# Side-chain swaps in a nanobody against a metallopeptidase

The target metallopeptidase, possibly one domain of a larger protein: MGHERMAEQLGVTVVSGYPPHGWWGSYDPDRHRIMIRPDLGYIQARSTIWHELGHAHYQHVGCTPKQERQARMWAARHLITPSAFVDAARITDDLISIAHRLSVMPDDVRHFEQSLTLDELLHLRKEINKAHE

The starting nanobody: QVQLQESGGGLVQAGGSLRLSCKASGIILSLYHMTWYRQAPGKERELVALITDGGKTLTVDSVKGRFTISRDNVQNTVYLEMNNLKPEDTAVYYCNAQKRFRLDEYWGQGTQVTVSS

Co-folded model of the target and the binder:
Amino acid sequence: MGHERMAEQLGVTVVSGYPPHGWWGSYDPDRHRIMIRPDLGYIQARSTIWHELGHAHYQHVGCTPKQERQARMWAARHLITPSAFVDAARITDDLISIAHRLSVMPDDVRHFEQSLTLDELLHLRKEINKAHE
Amino acid sequence: QVQLQESGGGLVQAGGSLRLSCKASGIILSLYHMTWYRQAPGKERELVALITDGGKTLTVDSVKGRFTISRDNVQNTVYLEMNNLKPEDTAVYYCNAQKRFRLDEYWGQGTQVTVSS
Repeated sequence: MGHERMAEQLGVTVVSGYPPHGWWGSYDPDRHRIMIRPDLGYIQARSTIWHELGHAHYQHVGCTPKQERQARMWAARHLITPSAFVDAARITDDLISIAHRLSVMPDDVRHFEQSLTLDELLHLRKEINKAHE
Repeated sequence: QVQLQESGGGLVQAGGSLRLSCKASGIILSLYHMTWYRQAPGKERELVALITDGGKTLTVDSVKGRFTISRDNVQNTVYLEMNNLKPEDTAVYYCNAQKRFRLDEYWGQGTQVTVSS
């Protein structure tokens, strides 16, 4: 599912502008509005939009470390599928190279990995290593 | 050459505590997922606890609240703090190092933990 359809489902508008403090994006819960800097590259903008959609999904009104972790992991799970991660990880073990292959930010890969349960981690490990026959 | 050396096992009364250590040489511990496994006689080796290269810890439900995995990057050592030990925790405990998701892994020789009633 693309981020435009997710924004529609969440009742959120996305506008161009300059968030405070040099932030790439911001979420205004009162207006149901995401603001994204117009000077971001495609990968940066997409990663940022999904992050702010995470705040909208969880209905965050603040900016606590817990809320940021929730938004980051939720965004990473929409940016990266388990099957796409397996395909990339079969080719390289380098995090930056994985991010490049997946067309995501390196932090998106970190947050995807961080979101895994023990069972998911072990399952992905098994799937990645099947390709070394 | 990579070596993982476990220590801290032994005989302990039920309800007691032990701290296992796994000292690594030949690798930088913080670049690896470090795992404690255990194997009781006649049973399959089972995962007990894992600490990721990023420091996230995961434990299986059977030892949750009783066992804690931790890492000291300066000493290049992983620990398993075991509290409220039960006879069913009796096993050989193994340290494992695996780089992220690859099969390139290293095993220690194991340390025996025996919990008597």

Residues are numbered sequentially along each chain, without an antibody numbering scheme. Nothing was tested at the bench: all structures and binding effects are model predictions.

The site was largely helical, mixing hydrophobic target residues (Phe85, Leu118, Leu121, Ile128) with charged ones (Asp93, Glu113, Arg125). The nanobody's CDR2 and nearby framework lay along target residues 114 to 122, while CDR3 reached Phe85, Asp93 and the stretch around Arg125. Each mutant carried one swap in the nanobody and was compared with the parent sequence, meaning the best design up to that point.

## Gln98Arg

Predicted affinity rose sharply with Gln98Arg in CDR3. The glutamine had hydrogen-bonded to the target's Arg125 and packed against it. Arginine kept only the packing and brought two positive charges close together, which hardly explains the gain. The benefit may have come from elsewhere: although the binder's Arg102 lost a hydrogen bond to His132, its Arg100 gained a salt bridge to Asp93 and its Leu58 reached Thr117. This mutant became the parent sequence.

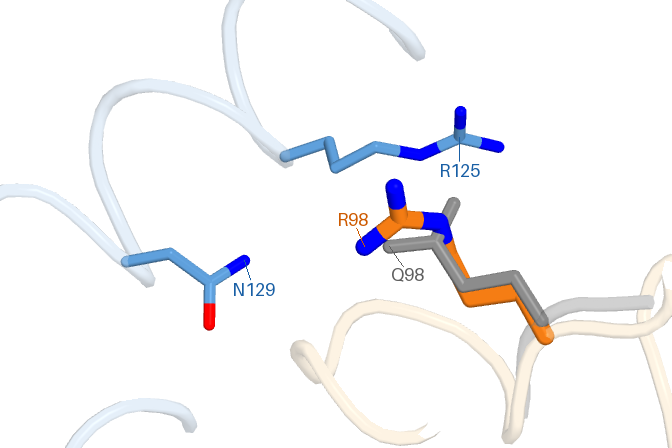
Gln98Arg near the target's Arg125 and Asn129, with the old side chain in gray, the new one in orange and target residues in blue. Here and below, any dashes link polar atoms that lie close in one sampled model; the text counts only contacts that most of the models share.

## Phe101Leu

Phe101Leu, also in CDR3, came out far behind in the prediction. The ring had nestled among the target's Phe85, Glu113, Leu116, Arg125 and Ile128, with its backbone hydrogen-bonded to Asn129. Leucine is hydrophobic too, but smaller and not flat, so it probably filled this space poorly. The mutant could not be placed reliably on the target.

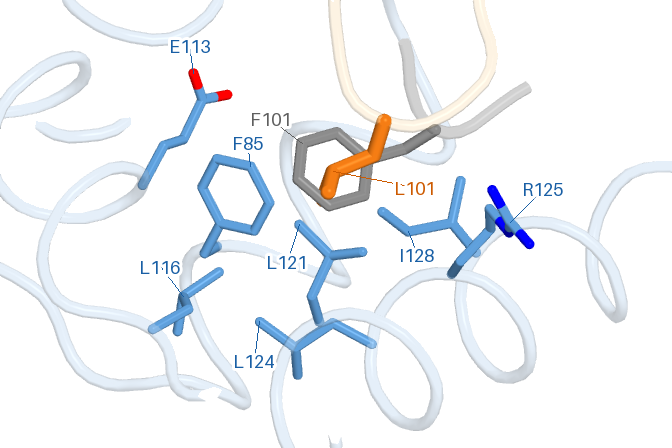
Phe101Leu among the target's Phe85, Glu113, Leu116, Arg125 and Ile128.

## Thr52Phe

Computed binding went down steeply with Thr52Phe in CDR2. Threonine had only grazed the target's Leu121, whereas phenylalanine packed against both Leu121 and Glu113. However, the binder's Leu47, Lys56 and Leu58 lost contacts with Leu122, Leu116 and Thr117, respectively, and CDR3 contacts shifted, bringing Asp104 near the target's similarly charged Asp93. The extra bulk seems to have disturbed the wider fit.

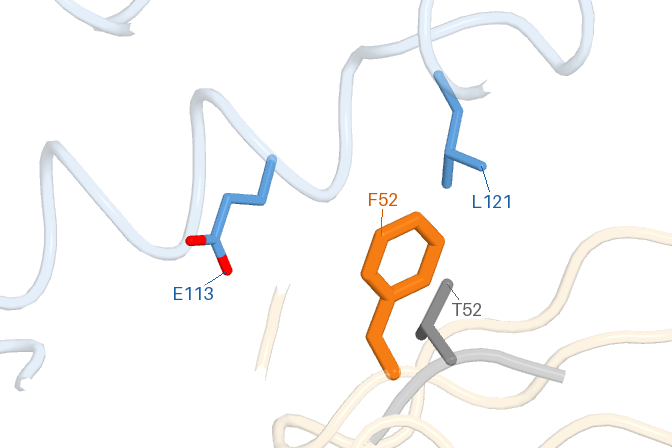
Thr52Phe beside the target's Glu113 and Leu121.

## Arg102Tyr

With Arg102Tyr in CDR3, predicted affinity fell a long way. Arginine had hydrogen-bonded to the backbone of the target's Ala89 and rested against Asp93. The tyrosine mutant had no dependable binding position, perhaps because a stiff, neutral ring could not replace a flexible positive chain beside an acid.

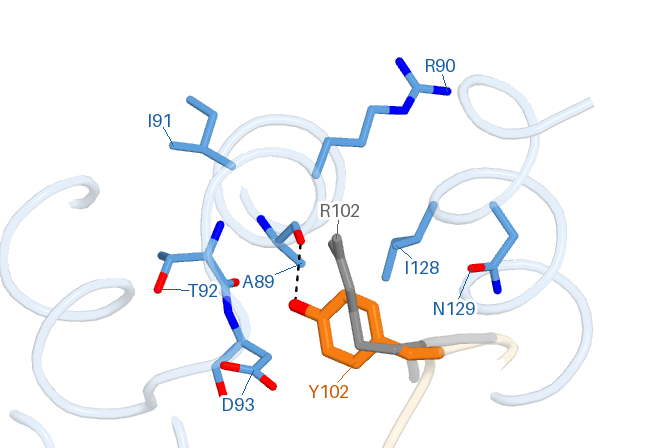
Arg102Tyr near the target's Ala89 and Asp93.

## Phe101Arg

Phe101Arg sent computed binding far down, and no convincing complex emerged. The swap put a charge where the ring had met the target's Phe85, Leu116 and Ile128. Those hydrophobic neighbors probably suited it badly, even with Glu113 nearby.

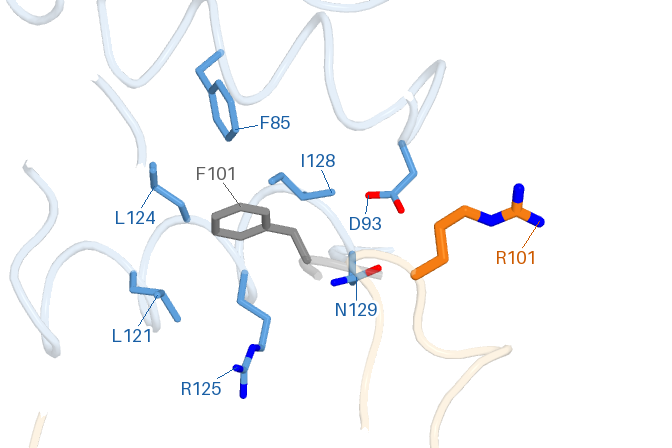
Phe101Arg laid onto the earlier design's pose, near the target's Phe85, Arg125 and Ile128.

## Asp53Phe

The prediction put Asp53Phe, in CDR2, far behind. Aspartate had sat close to the target's Glu113, so removing its negative charge might have seemed helpful, yet the mutant's placement was uncertain. The contacts do not explain why, though aspartate may help shape the loop.

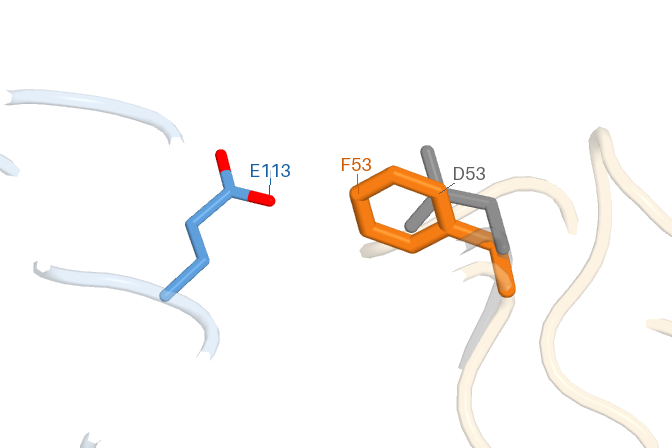
Asp53Phe beside the target's Glu113.

## Thr52Arg

Predicted affinity dropped heavily with Thr52Arg. In place of threonine's light touch on the target's Leu121, arginine hydrogen-bonded to the Glu113 backbone and packed on Gln114. The binder also gained hydrogen bonds to Arg125, but its Lys56 lost contacts with Gln114 and Leu116, and its Leu58 left Thr117. As with phenylalanine, a large residue here apparently made contacts at its neighbors' expense.

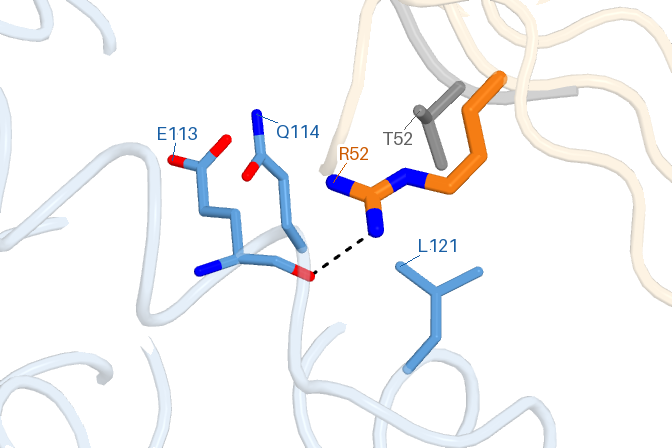
Thr52Arg with the target's Glu113, Gln114 and Leu121.

## Arg98Glu

Arg98Glu came out well behind in the prediction, a large loss with no trustworthy binding arrangement. Glutamate might have been expected to pair with the target's Arg125, against which arginine had packed despite their like charges. Simple charge matching did not account for this position.

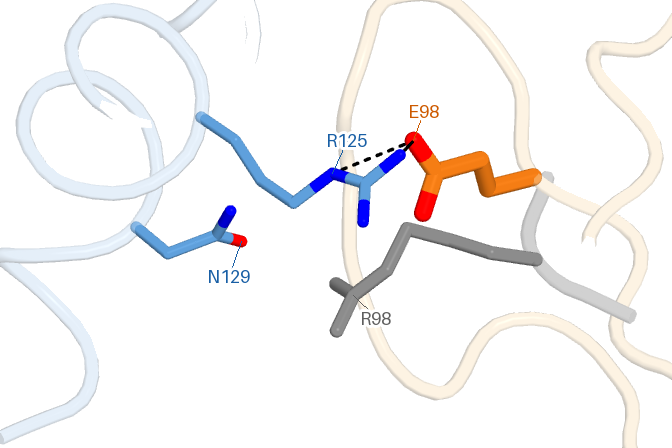
Arg98Glu near the target's Arg125 and Asn129.

## Lys56Arg

Computed binding went down with Lys56Arg in CDR2. Both residues hydrogen-bonded to the target backbone at Gln114 and Leu116, but arginine lacked lysine's packing on Gln114, and the binder's Leu58 lost Thr117. The longer side chain may have sat less snugly.

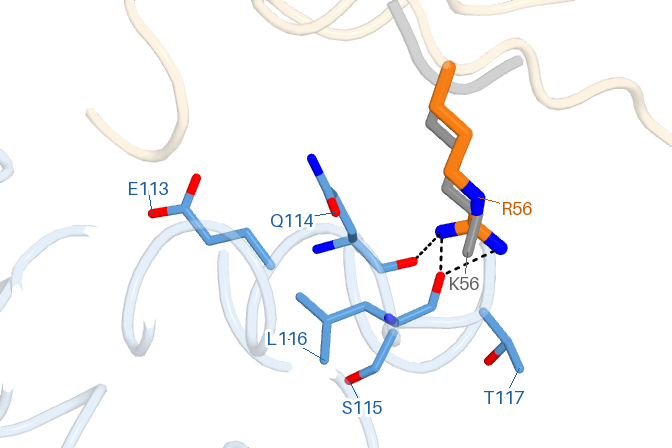
Lys56Arg along the target's Gln114, Leu116 and Thr117.

## Phe101Val

Phe101Val cut predicted affinity severely and left the complex poorly defined. Short, branched valine presumably could not span the space between the target's Phe85, Glu113 and Ile128 as the ring had.

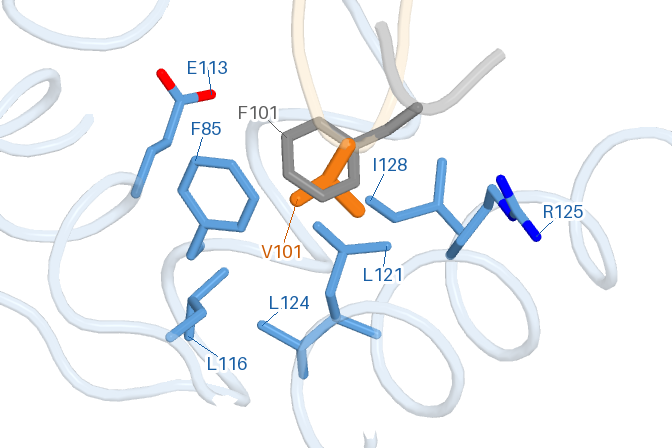
Phe101Val among the target's Phe85, Glu113 and Ile128.

## Phe101Tyr

Phe101Tyr came out ahead in the prediction. Tyrosine kept the packing on the target's Phe85, Glu113 and Ile128 and the backbone bond to Asn129, and added a hydrogen bond to Glu113. Packing on Leu116 and Arg125 lapsed, as did the bond from the binder's Lys56 to Leu116. A ring with a hydroxyl seems to suit this hydrophobic pocket edged by an acid. The swap joined Arg98 in the parent sequence.

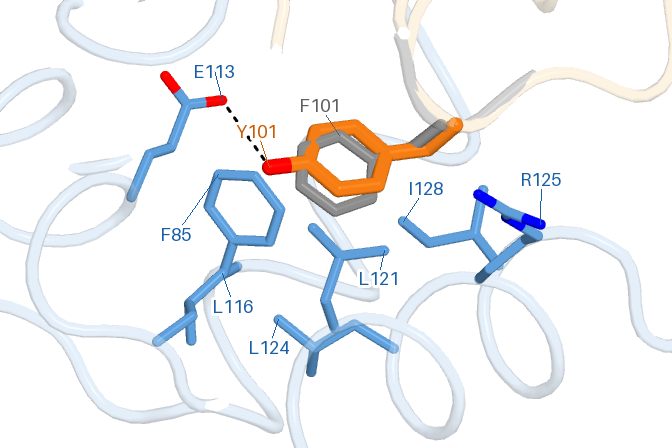
Phe101Tyr with the target's Phe85, Glu113 and Ile128.

## Arg102Gly

A large fall in computed binding followed Arg102Gly. Glycine gave up arginine's contacts with the target's Ala89 and Asp93 and merely brushed Asn129. The binder's Arg100 also lost its packing and salt bridge with Asp93. Regained contacts with Leu116 and Arg125 apparently could not compensate, and glycine may have loosened the loop.

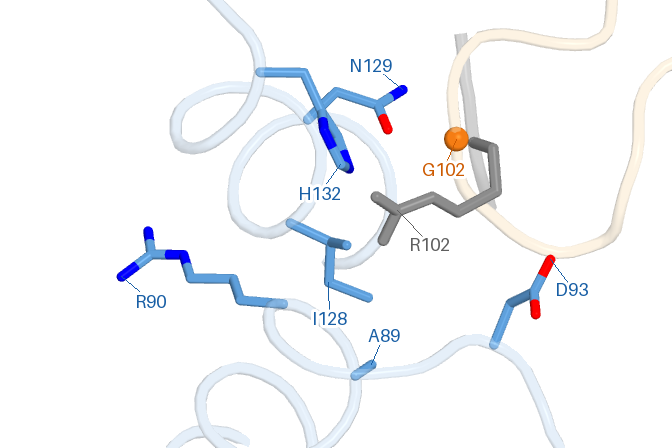
Arg102Gly near the target's Ala89, Asp93 and Asn129.

## Arg102Lys

Predicted affinity held about level with Arg102Lys. Lysine reproduced both the hydrogen bond to the target's Ala89 backbone and the packing on Asp93, suggesting that either long, positive side chain would serve. The parent sequence kept arginine.

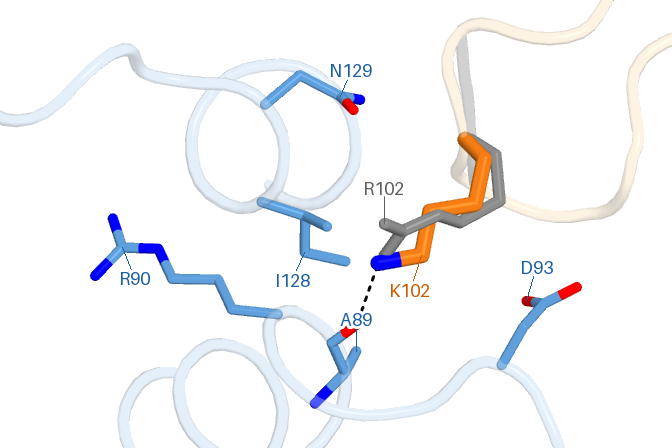
Arg102Lys beside the target's Ala89 and Asp93.

## Arg102Leu

Arg102Leu came out behind in the prediction. Leucine still packed on the target's Asp93 but could not make the Ala89 hydrogen bond. The binder's Arg100 again let go of Asp93, while its Tyr101 picked up Arg125. The remaining packing may be why leucine cost less than glycine.

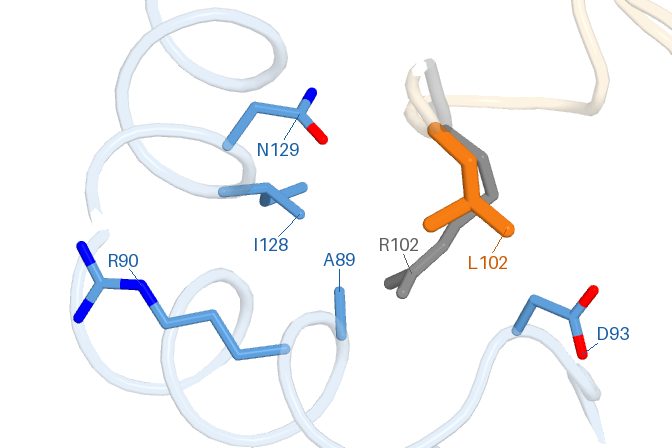
Arg102Leu beside the target's Ala89 and Asp93.

## Lys99Arg

With Lys99Arg in CDR3, computed binding went down. Neither residue made more than glancing contact with the target's Asp93. The likelier cause lay next door, where the binder's Arg100 lost its salt bridge to Asp93, although Tyr101 gained packing on Arg125.

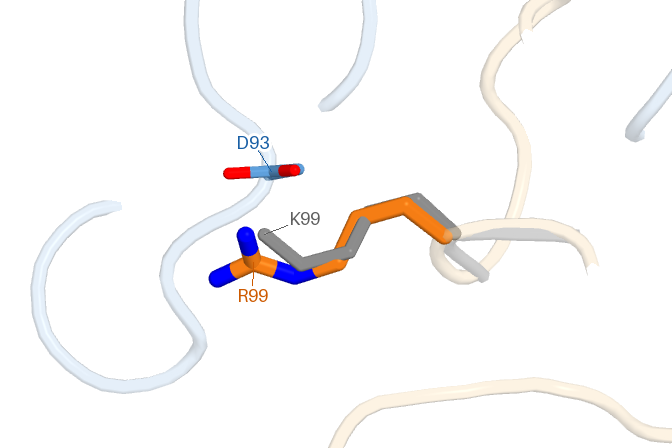
Lys99Arg near the target's Asp93.

## His33Arg

Predicted affinity plunged with His33Arg in CDR1. Histidine had lightly touched the target's Leu121 and Arg125, and the mutant found no reliable fit. A longer, charged side chain may have crowded this spot or been repelled by Arg125.

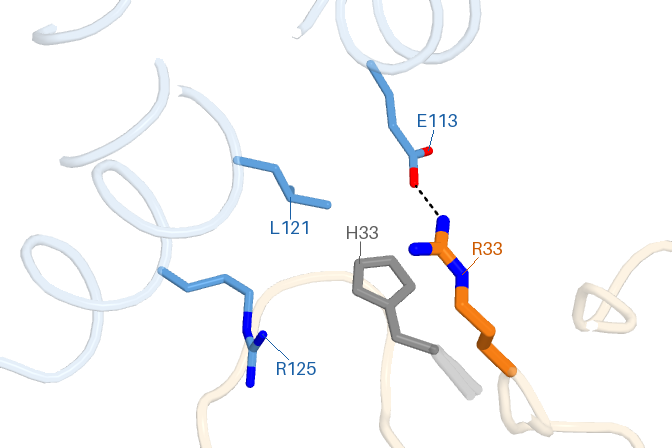
His33Arg near the target's Glu113, Leu121 and Arg125.

## Lys56His

Lys56His raised predicted affinity. In the parent sequence, lysine packed on the target's Gln114 and hydrogen-bonded to its backbone. Histidine did both and restored the bond to the Leu116 backbone, while the binder's Leu58 gained packing on Leu121. The compact ring probably let CDR2 settle more closely. This mutant became the parent sequence.

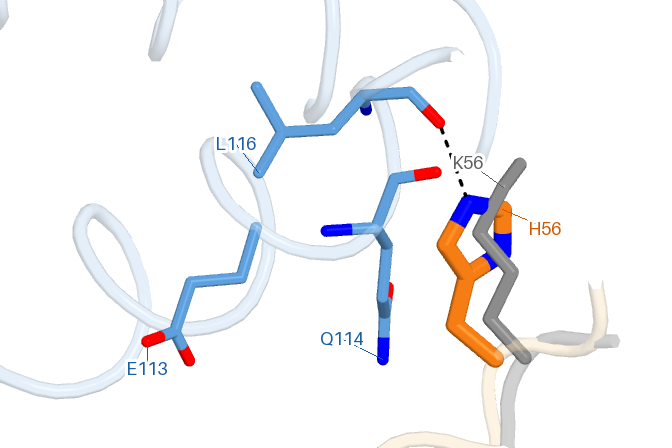
Lys56His beside the target's Glu113, Gln114 and Leu116.

## Gly54Glu

Computed binding went down with Gly54Glu in CDR2. Glycine had made no lasting contact, whereas glutamate packed on the target's Arg110 and formed a salt bridge with it. These contacts do not explain the loss, but the loop may need glycine's backbone freedom.

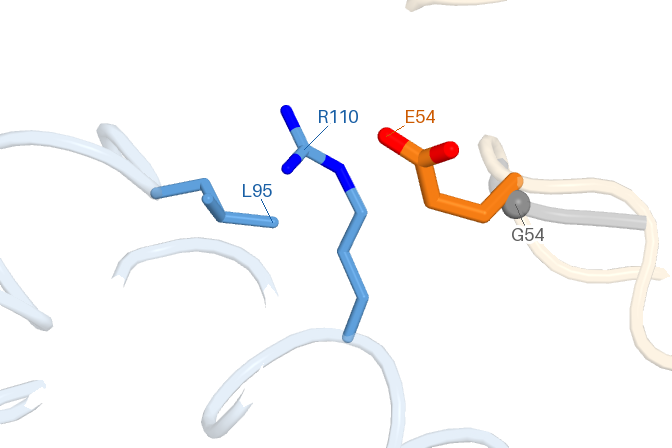
Gly54Glu near the target's Leu95 and Arg110.

## The final design

The best design carried Gln98Arg, Phe101Tyr and Lys56His. It came out far ahead of the starting nanobody in the prediction, with a confidently modelled interface.

Its sequence: QVQLQESGGGLVQAGGSLRLSCKASGIILSLYHMTWYRQAPGKERELVALITDGGHTLTVDSVKGRFTISRDNVQNTVYLEMNNLKPEDTAVYYCNARKRYRLDEYWGQGTQVTVSS

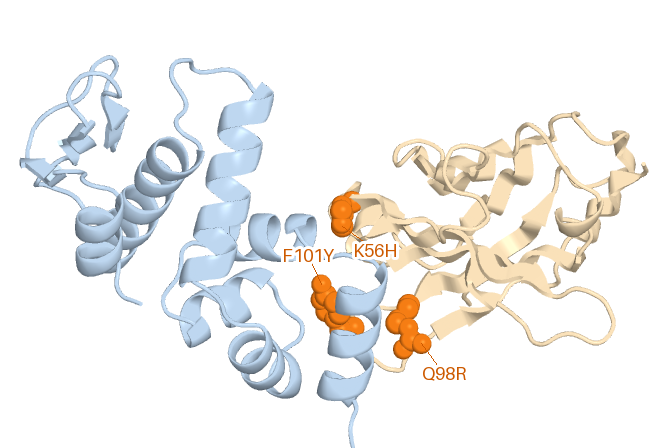
The final complex, with the target in pale blue, the binder in pale orange and the changed side chains as orange spheres.

## What this target wants

In CDR3, the predictions favor an aromatic ring at binder position 101, preferably tyrosine, to pack on the target's Phe85 and Ile128 and hydrogen-bond to Glu113. They favor positive residues around it: Arg100 bridging to the target's Asp93 and Glu113, arginine or lysine at 102, and arginine at 98 despite its closeness to the target's Arg125.

Alongside, they favor histidine at binder position 56, bonding to the target backbone at Gln114 and Leu116. The binder's leucines at 47, 50 and 58 were never varied, but covered the target's Leu118 and Leu121.

The predictions argue against bulk at binder position 52, non-aromatic residues at 101, neutral residues at 102, glutamate at 54 or 98, phenylalanine at 53, and arginine at 33, 56 or 99. Above all, they favor preserving the fit of neighboring residues: computed binding went down in every modelled mutant that broke the link from binder Arg100 to target Asp93, or from binder Leu58 to target Thr117, whatever new contacts it made.